Side-chain replacements in a minibinder for a putative Se/S carrier protein-like domain

The target is a putative Se/S carrier protein-like domain-containing protein, or one domain of it: MRKKERKIVITFRTTAEAIAMESQCQKEGIPGRLIPVPRQISSGCGLSWAMPADWEGDIGPWLEDRGLRWDKIGEYFI

The starting design is an 80-residue minibinder: SRAAILELLQGRMEKVVDANLKKGSPEYEFVLTKLKAIVKLVHRRNPDWDLEDSLEWFNPSFYENVFKSLVRQYKAKVAQ

The site centres on a target strand, Arg33 to Pro36, with a mostly nonpolar surface. Around it lie a helix bearing Thr15, Ile19 and Glu22, and a loop that runs through Gly44, Cys45 and Gly46 into Leu47. The binder faces this surface with its second, third and fourth helices and the loops between them.

All structures and binding effects here are computed, and none has been tested by experiment. Each round makes replacements in the baseline, the best binder so far, and they carry forward only if the variant ranks higher.

1. What happens when Phe62, in the binder's fourth helix, changes to Gln? Predicted affinity stays about level, and the starting design remains the baseline. The ring lies against target Pro36 and Gly46, whereas Gln touches Pro36 and Val37 and hydrogen bonds to the backbone of both. These polar contacts may compensate for the missing ring.

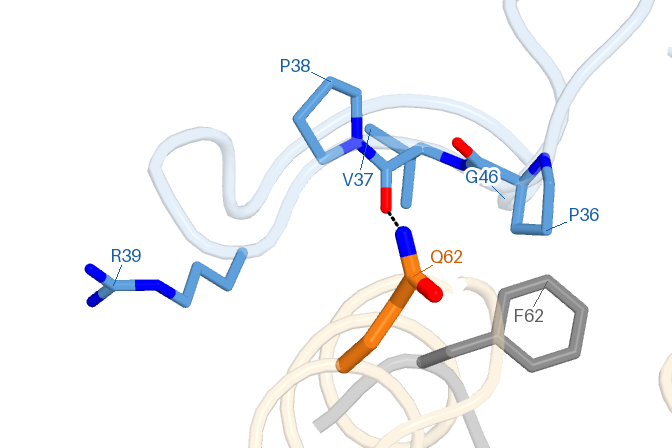
Binder Phe62 to Gln, with the old side chain in gray, the new one in orange, and target Pro36, Val37, Pro38, Arg39 and Gly46 in blue. Dashes in these pictures mark polar contacts in a single prediction; the discussion ignores those that don't recur across predictions.

2. How do Asn59 to Tyr and Val66 to Trp fare together? The calculation has no clear preference, so neither is kept. Loop residue Asn59 only grazes target Arg39, while Tyr rests on Pro38 and Arg39 and hydrogen bonds to the backbone of Val37 and Arg39. Binder Trp66 covers target Cys45 as well as Gly46. Extra contacts need not bring a predicted gain.

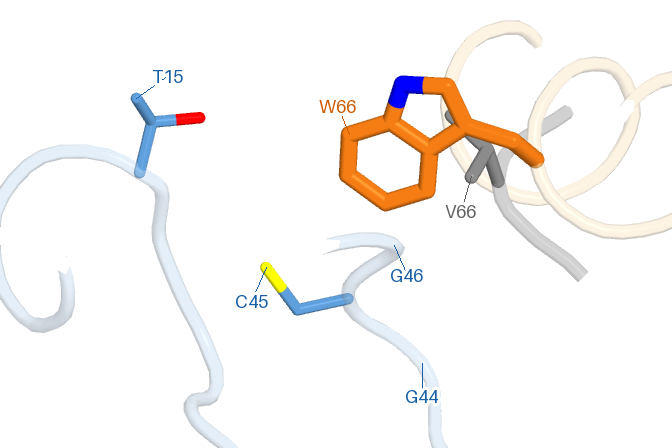
Binder Val66 to Trp, near target Thr15, Gly44, Cys45 and Gly46.

3. What does Glu56 to Gly do in the third helix? Predicted affinity is essentially unchanged, and the baseline stands. Glu forms a salt bridge with target Arg2, and Gly has no lasting contact, which suggests that this charge pair contributes little.

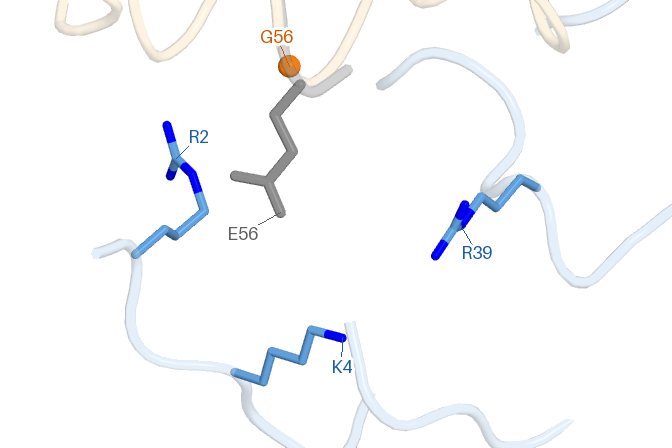
Binder Glu56 to Gly, with target Arg2, Lys4 and Arg39.

4. What follows from Asn46 to Met, in the loop after the second helix? Predicted affinity falls sharply, so Asn stays. Its amide hydrogen bonds to target Arg33 and the backbone of Leu34, whereas Met merely leans on Arg33 and Ile35. Binder Leu41 and Trp49 also lose some packing against the strand. Nonpolar contact seems a poor substitute for those hydrogen bonds.

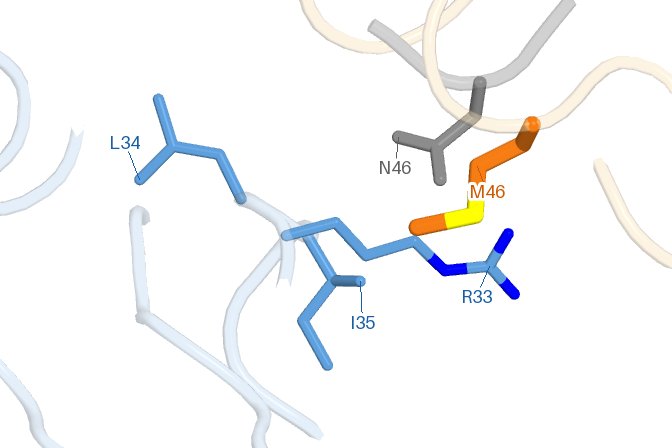
Binder Asn46 to Met, beside target Arg33, Leu34 and Ile35.

5. How does the design respond to Phe58 to Val, in the loop after the third helix? The modelled interface improves, and this variant becomes the baseline. Phe sits against target Pro36, which Val only brushes. Binder Asn46 gains packing with target Arg33, while binder Val42 and Val66 ease away from target Ile35 and Gly46, respectively. These shifts do not readily explain the gain.

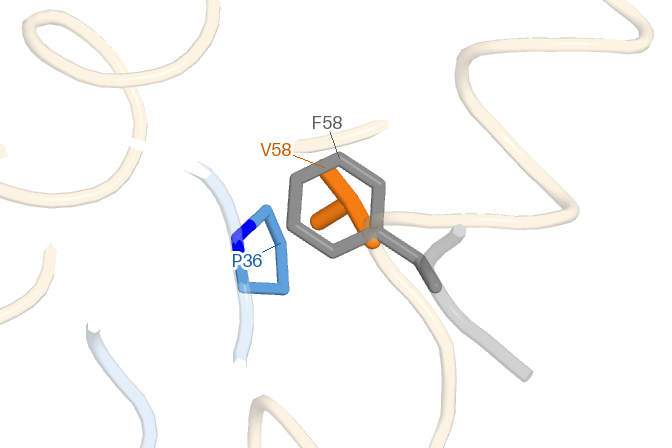
Binder Phe58 to Val, next to target Pro36.

6. What comes of pairing Arg45 to His with Asn46 to Trp? The pair is strongly disfavored by the calculation and is dropped. At the end of the second helix, His trades Arg's salt bridge with target Glu22 for a hydrogen bond. Trp gives up Asn's bonds to target Arg33 and Leu34 and finds no stable partner. Round 4 makes position 46 a plausible cause, but the two effects are not separated.

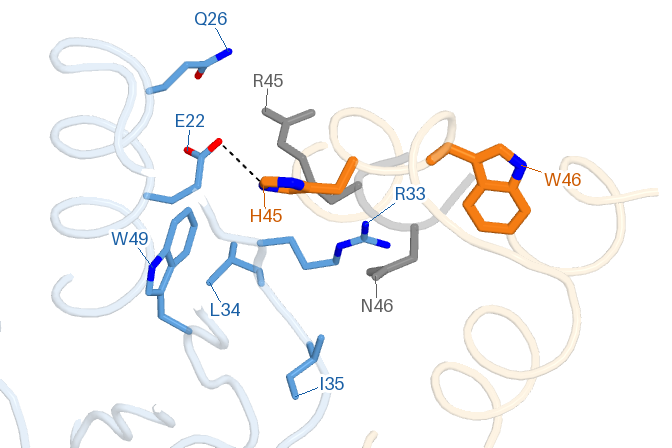
Binder Arg45 to His and Asn46 to Trp, with target Glu22, Gln26, Arg33, Leu34 and Ile35.

7. What about Asn46 to Tyr alone? The predicted loss is large, and the baseline keeps Asn. The variant cannot be placed reliably on the target, so its contacts are unknown. A bulky ring probably cannot reproduce the short amide's bonds to target Arg33 and Leu34.

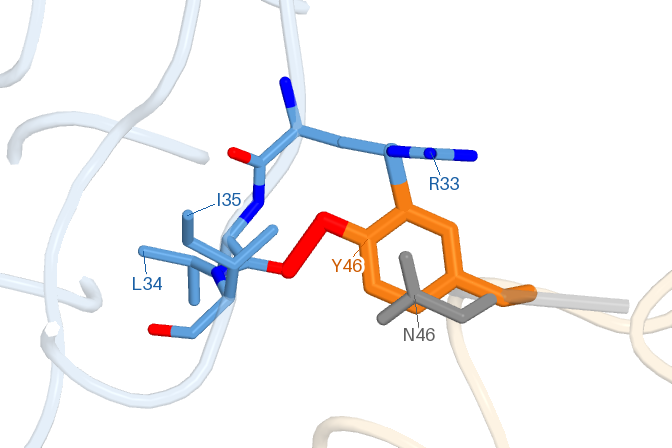
Binder Asn46 to Tyr, shown with target Arg33, Leu34 and Ile35.

8. What is the effect of Asp48 to Gln, in the same loop? Predicted affinity decreases steeply, and the replacement is discarded. Asp forms a salt bridge with target Arg33, which neutral Gln scarcely reaches, and binder Trp49 loses contact with target Ile35. The missing negative charge is likely part of the reason.

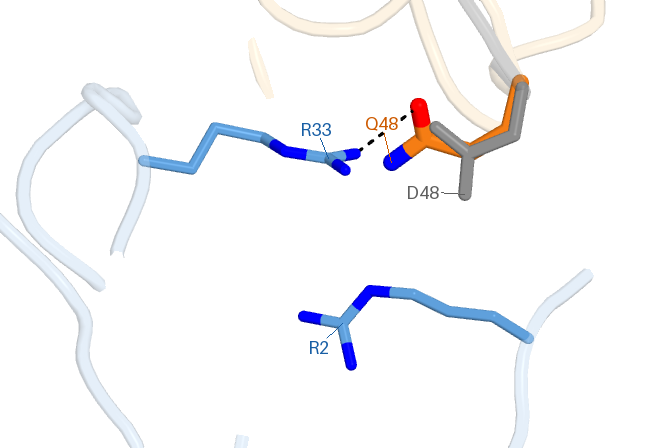
Binder Asp48 to Gln, with target Arg2 and Arg33.

9. How does Trp57 to Tyr, in the third helix, compare with the baseline? The two rank about equally, so Trp stays. It spreads across target Ile35, Pro36, Pro38 and Ile78. Tyr keeps Pro36 and both touches and hydrogen bonds to target Arg2, while binder Glu56 gains a salt bridge with target Lys4. The new polar contacts may offset the smaller nonpolar footprint.

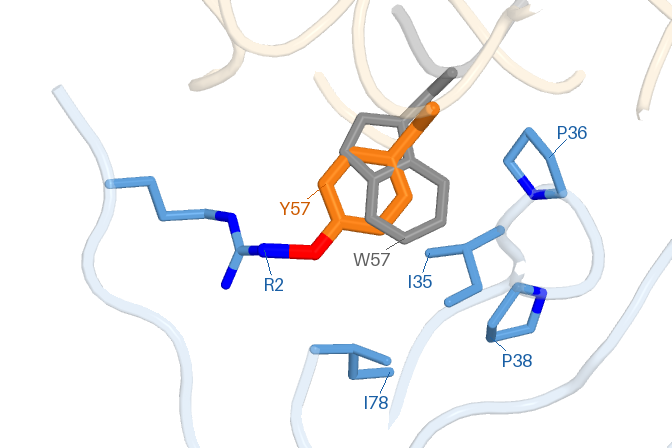
Binder Trp57 to Tyr, among target Arg2, Ile35, Pro36, Pro38 and Ile78.

10. What happens with Asp48 to Glu? The modelled interface deteriorates, and Asp is retained. Glu still forms the salt bridge with target Arg33, but binder Asn46 no longer packs against that arginine. Charge alone is apparently insufficient, and the extra methylene may disturb the local fit.

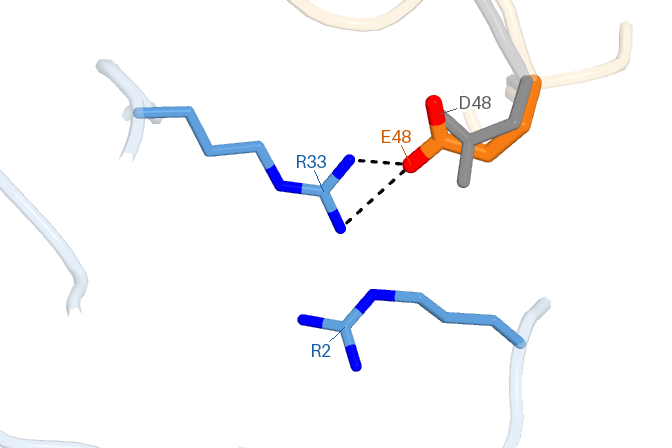
Binder Asp48 to Glu, near target Arg2 and Arg33.

11. What do Phe62 to Val and Val66 to Ala do to the fourth helix's fit? They bring a large predicted loss, and neither carries forward. Binder position 62 leaves target Pro36 and Gly46 for Arg39, while position 66 only skims the target loop before and after. Shrinking both side chains may leave this helix poorly seated, although neither can be blamed individually.

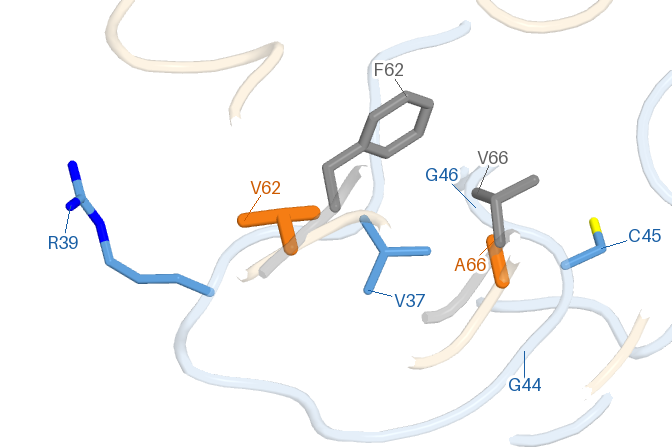
Binder Phe62 to Val and Val66 to Ala, with the old binder laid onto the new pose beside target Val37, Arg39, Gly44, Cys45 and Gly46.

12. Where does Asp48 to Ser lead? Predicted affinity falls, leaving the baseline as it is. The salt bridge with target Arg33 gives way to a glancing contact, and binder Asn46 loses its packing there too. Taken with Gln and Glu, this suggests that both charge and length matter at position 48.

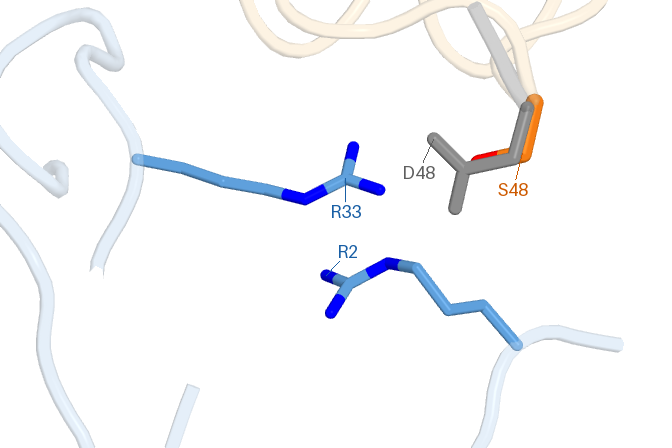
Binder Asp48 to Ser, alongside target Arg2 and Arg33.

13. How does the calculation treat Leu41 to Val with Glu52 to Lys? It disfavors the pair, which is set aside. In the second helix, Leu touches target Ile19, while the shorter Val meets Leu47 instead. In the third, Glu has no lasting target contact and Lys just brushes target Met1. Either the altered packing or the charge reversal could be responsible.

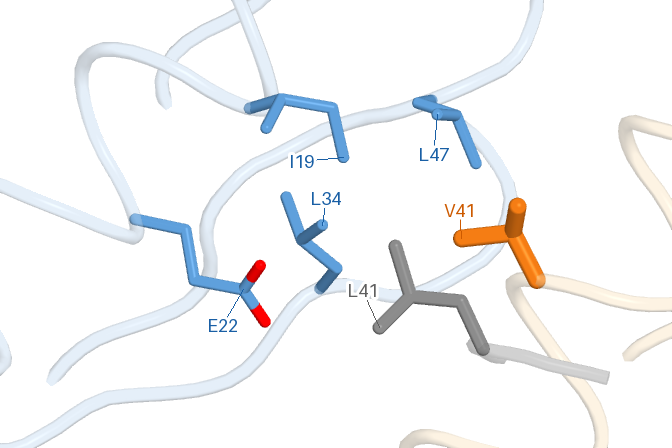
Binder Leu41 to Val, with target Ile19, Glu22, Leu34 and Leu47.

14. What results from Ile38 to Leu with Glu52 to Asp? Predicted affinity holds roughly steady, and neither is adopted. In the second helix, Ile lies against target Thr15 and Leu47, and Leu keeps the Leu47 contact. Binder position 52 has no regular partner with either acid. Both replacements preserve side-chain chemistry, which may be why they are tolerated.

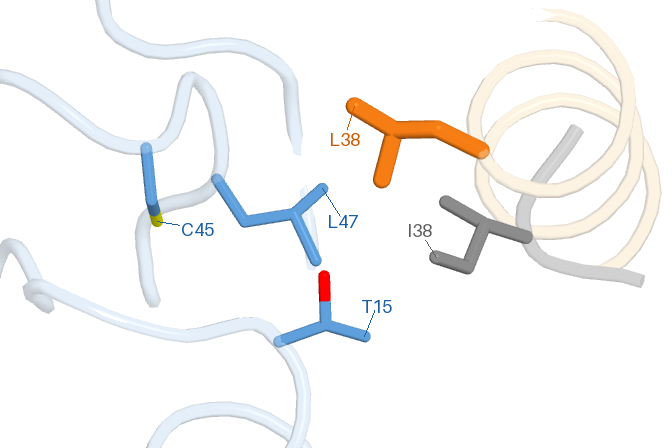
Binder Ile38 to Leu, near target Thr15, Cys45 and Leu47.

15. What does Ala4 to Glu do in the first helix? There is no clear predicted gain or loss, so the baseline stands. Neither side chain holds a contact with the target. Binder Val66 settles against target Gly46, without evident benefit.

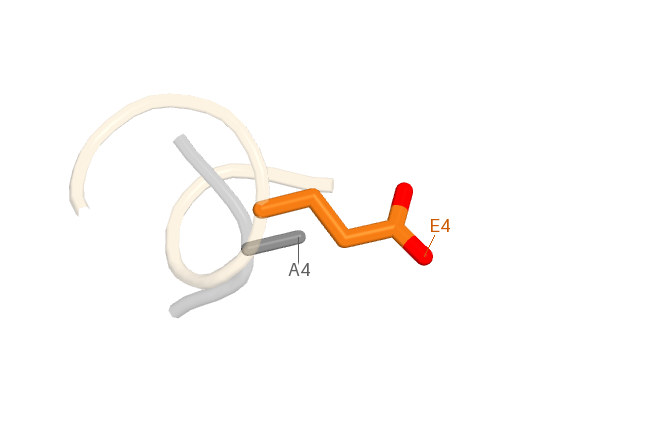
Binder Ala4 to Glu, with no target residue close enough to be drawn.

16. How does Ser69 to Asp fare in the fourth helix? Predicted affinity rises, and Asp69 joins Val58 in the baseline. Ser rests against target Cys45. Asp keeps that contact, adds target Thr14, and hydrogen bonds to both the side chain and backbone of Thr15. Binder Gln73 also bonds to Thr15, and the backbones of binder Val66 and target Cys45 form a hydrogen bond. Thr15 lies at the start of a target helix, where free backbone NH groups suit a carboxylate, which plausibly explains the gain.

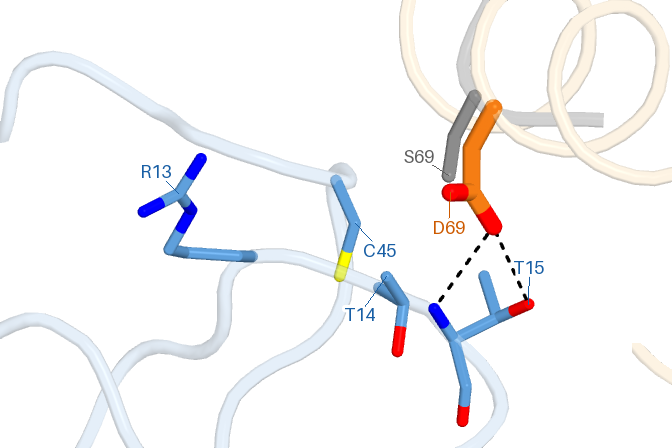
Binder Ser69 to Asp, beside target Arg13, Thr14, Thr15 and Cys45.

17. What follows from Asn65 to Asp, one turn earlier? Predicted affinity is much the same, and Asn stays. It lightly touches target Gly44, Cys45 and Gly46. Asp sits more firmly on Gly46, but the backbone bond between binder Val66 and target Cys45 disappears, so the effects may cancel.

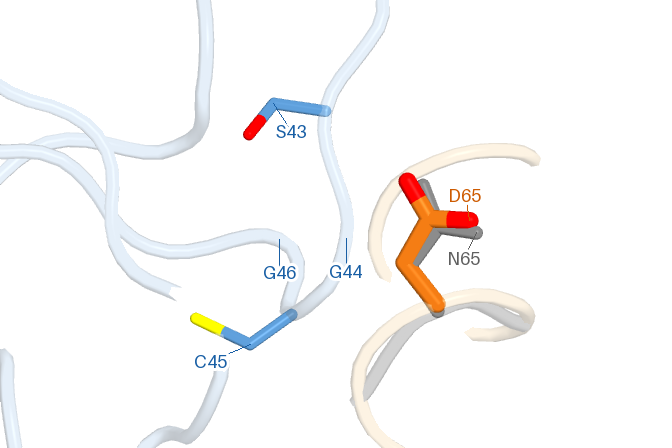
Binder Asn65 to Asp, along target Ser43, Gly44, Cys45 and Gly46.

18. What happens when Met13 to Ala accompanies Val58 to Phe? Predicted affinity increases, and both enter the baseline. Position 13, in the binder's first helix, has no lasting target contact either way, and position 58 only grazes target Pro36 with either side chain. Binder Asp69 gains packing against target Thr15, while binder Phe62 loses target Gly46. The contacts offer no clear explanation, and neither replacement can be credited alone, especially as round 5 favors the opposite change at position 58.

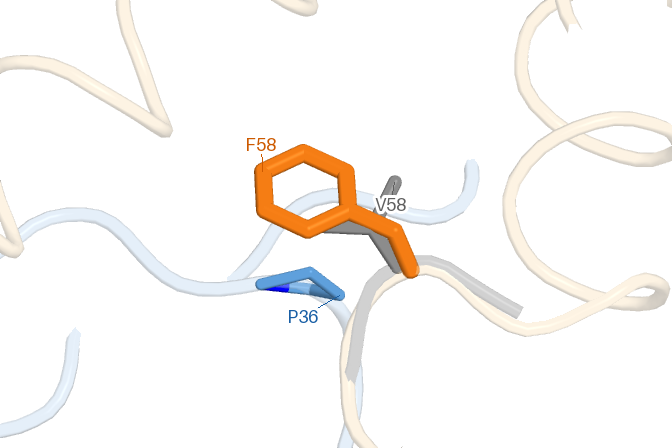
Binder Val58 to Phe, next to target Pro36.

The best design overall is the variant from round 18: SRAAILELLQGRAEKVVDANLKKGSPEYEFVLTKLKAIVKLVHRRNPDWDLEDSLEWFNPSFYENVFKDLVRQYKAKVAQ

With Phe58 restored, it differs from the start only by Met13 to Ala and Ser69 to Asp. The calculation favors it over the start by a large margin and models its interface with confidence.

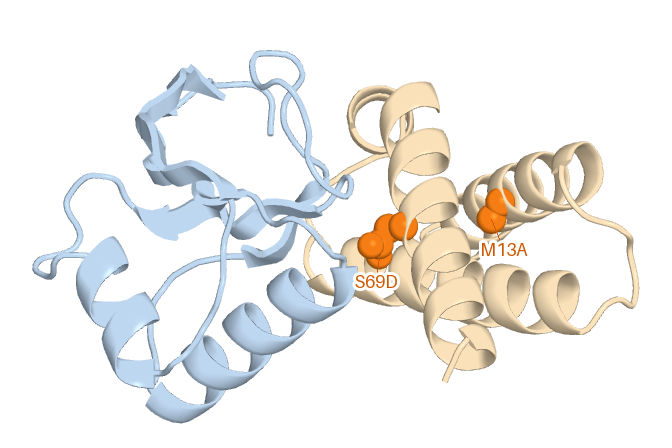
The whole final complex, with the target in pale blue, the binder in pale orange, and the side chains that differ from the start as orange spheres.

The predictions favor short polar side chains at two places on this target. At the strand, binder Asn46 hydrogen bonds to target Arg33 and the Leu34 backbone, while binder Asp48 pairs with Arg33. At the start of the target helix, they prefer Asp to Ser at binder position 69, where it bonds to target Thr15 alongside binder Gln73.

Between these places, the favored design is largely nonpolar. Binder Leu41, Val42, Trp49, Trp57 and Phe62 cover target Leu34 to Pro36, and binder Ile38 and Val66 cover target Thr15, Gly46 and Leu47. Binder Arg45 adds a salt bridge with target Glu22. There is some latitude, since Tyr57 and Gln62, which bring hydrogen bonds of their own, are tolerated, as are the replacements tried at binder positions 4, 38, 56 and 65.

The predictions argue against larger, less polar residues at binder position 46, and against lengthening or neutralizing Asp48. They also disfavor shrinking binder positions 62 and 66 together, and combining Val41 with Lys52.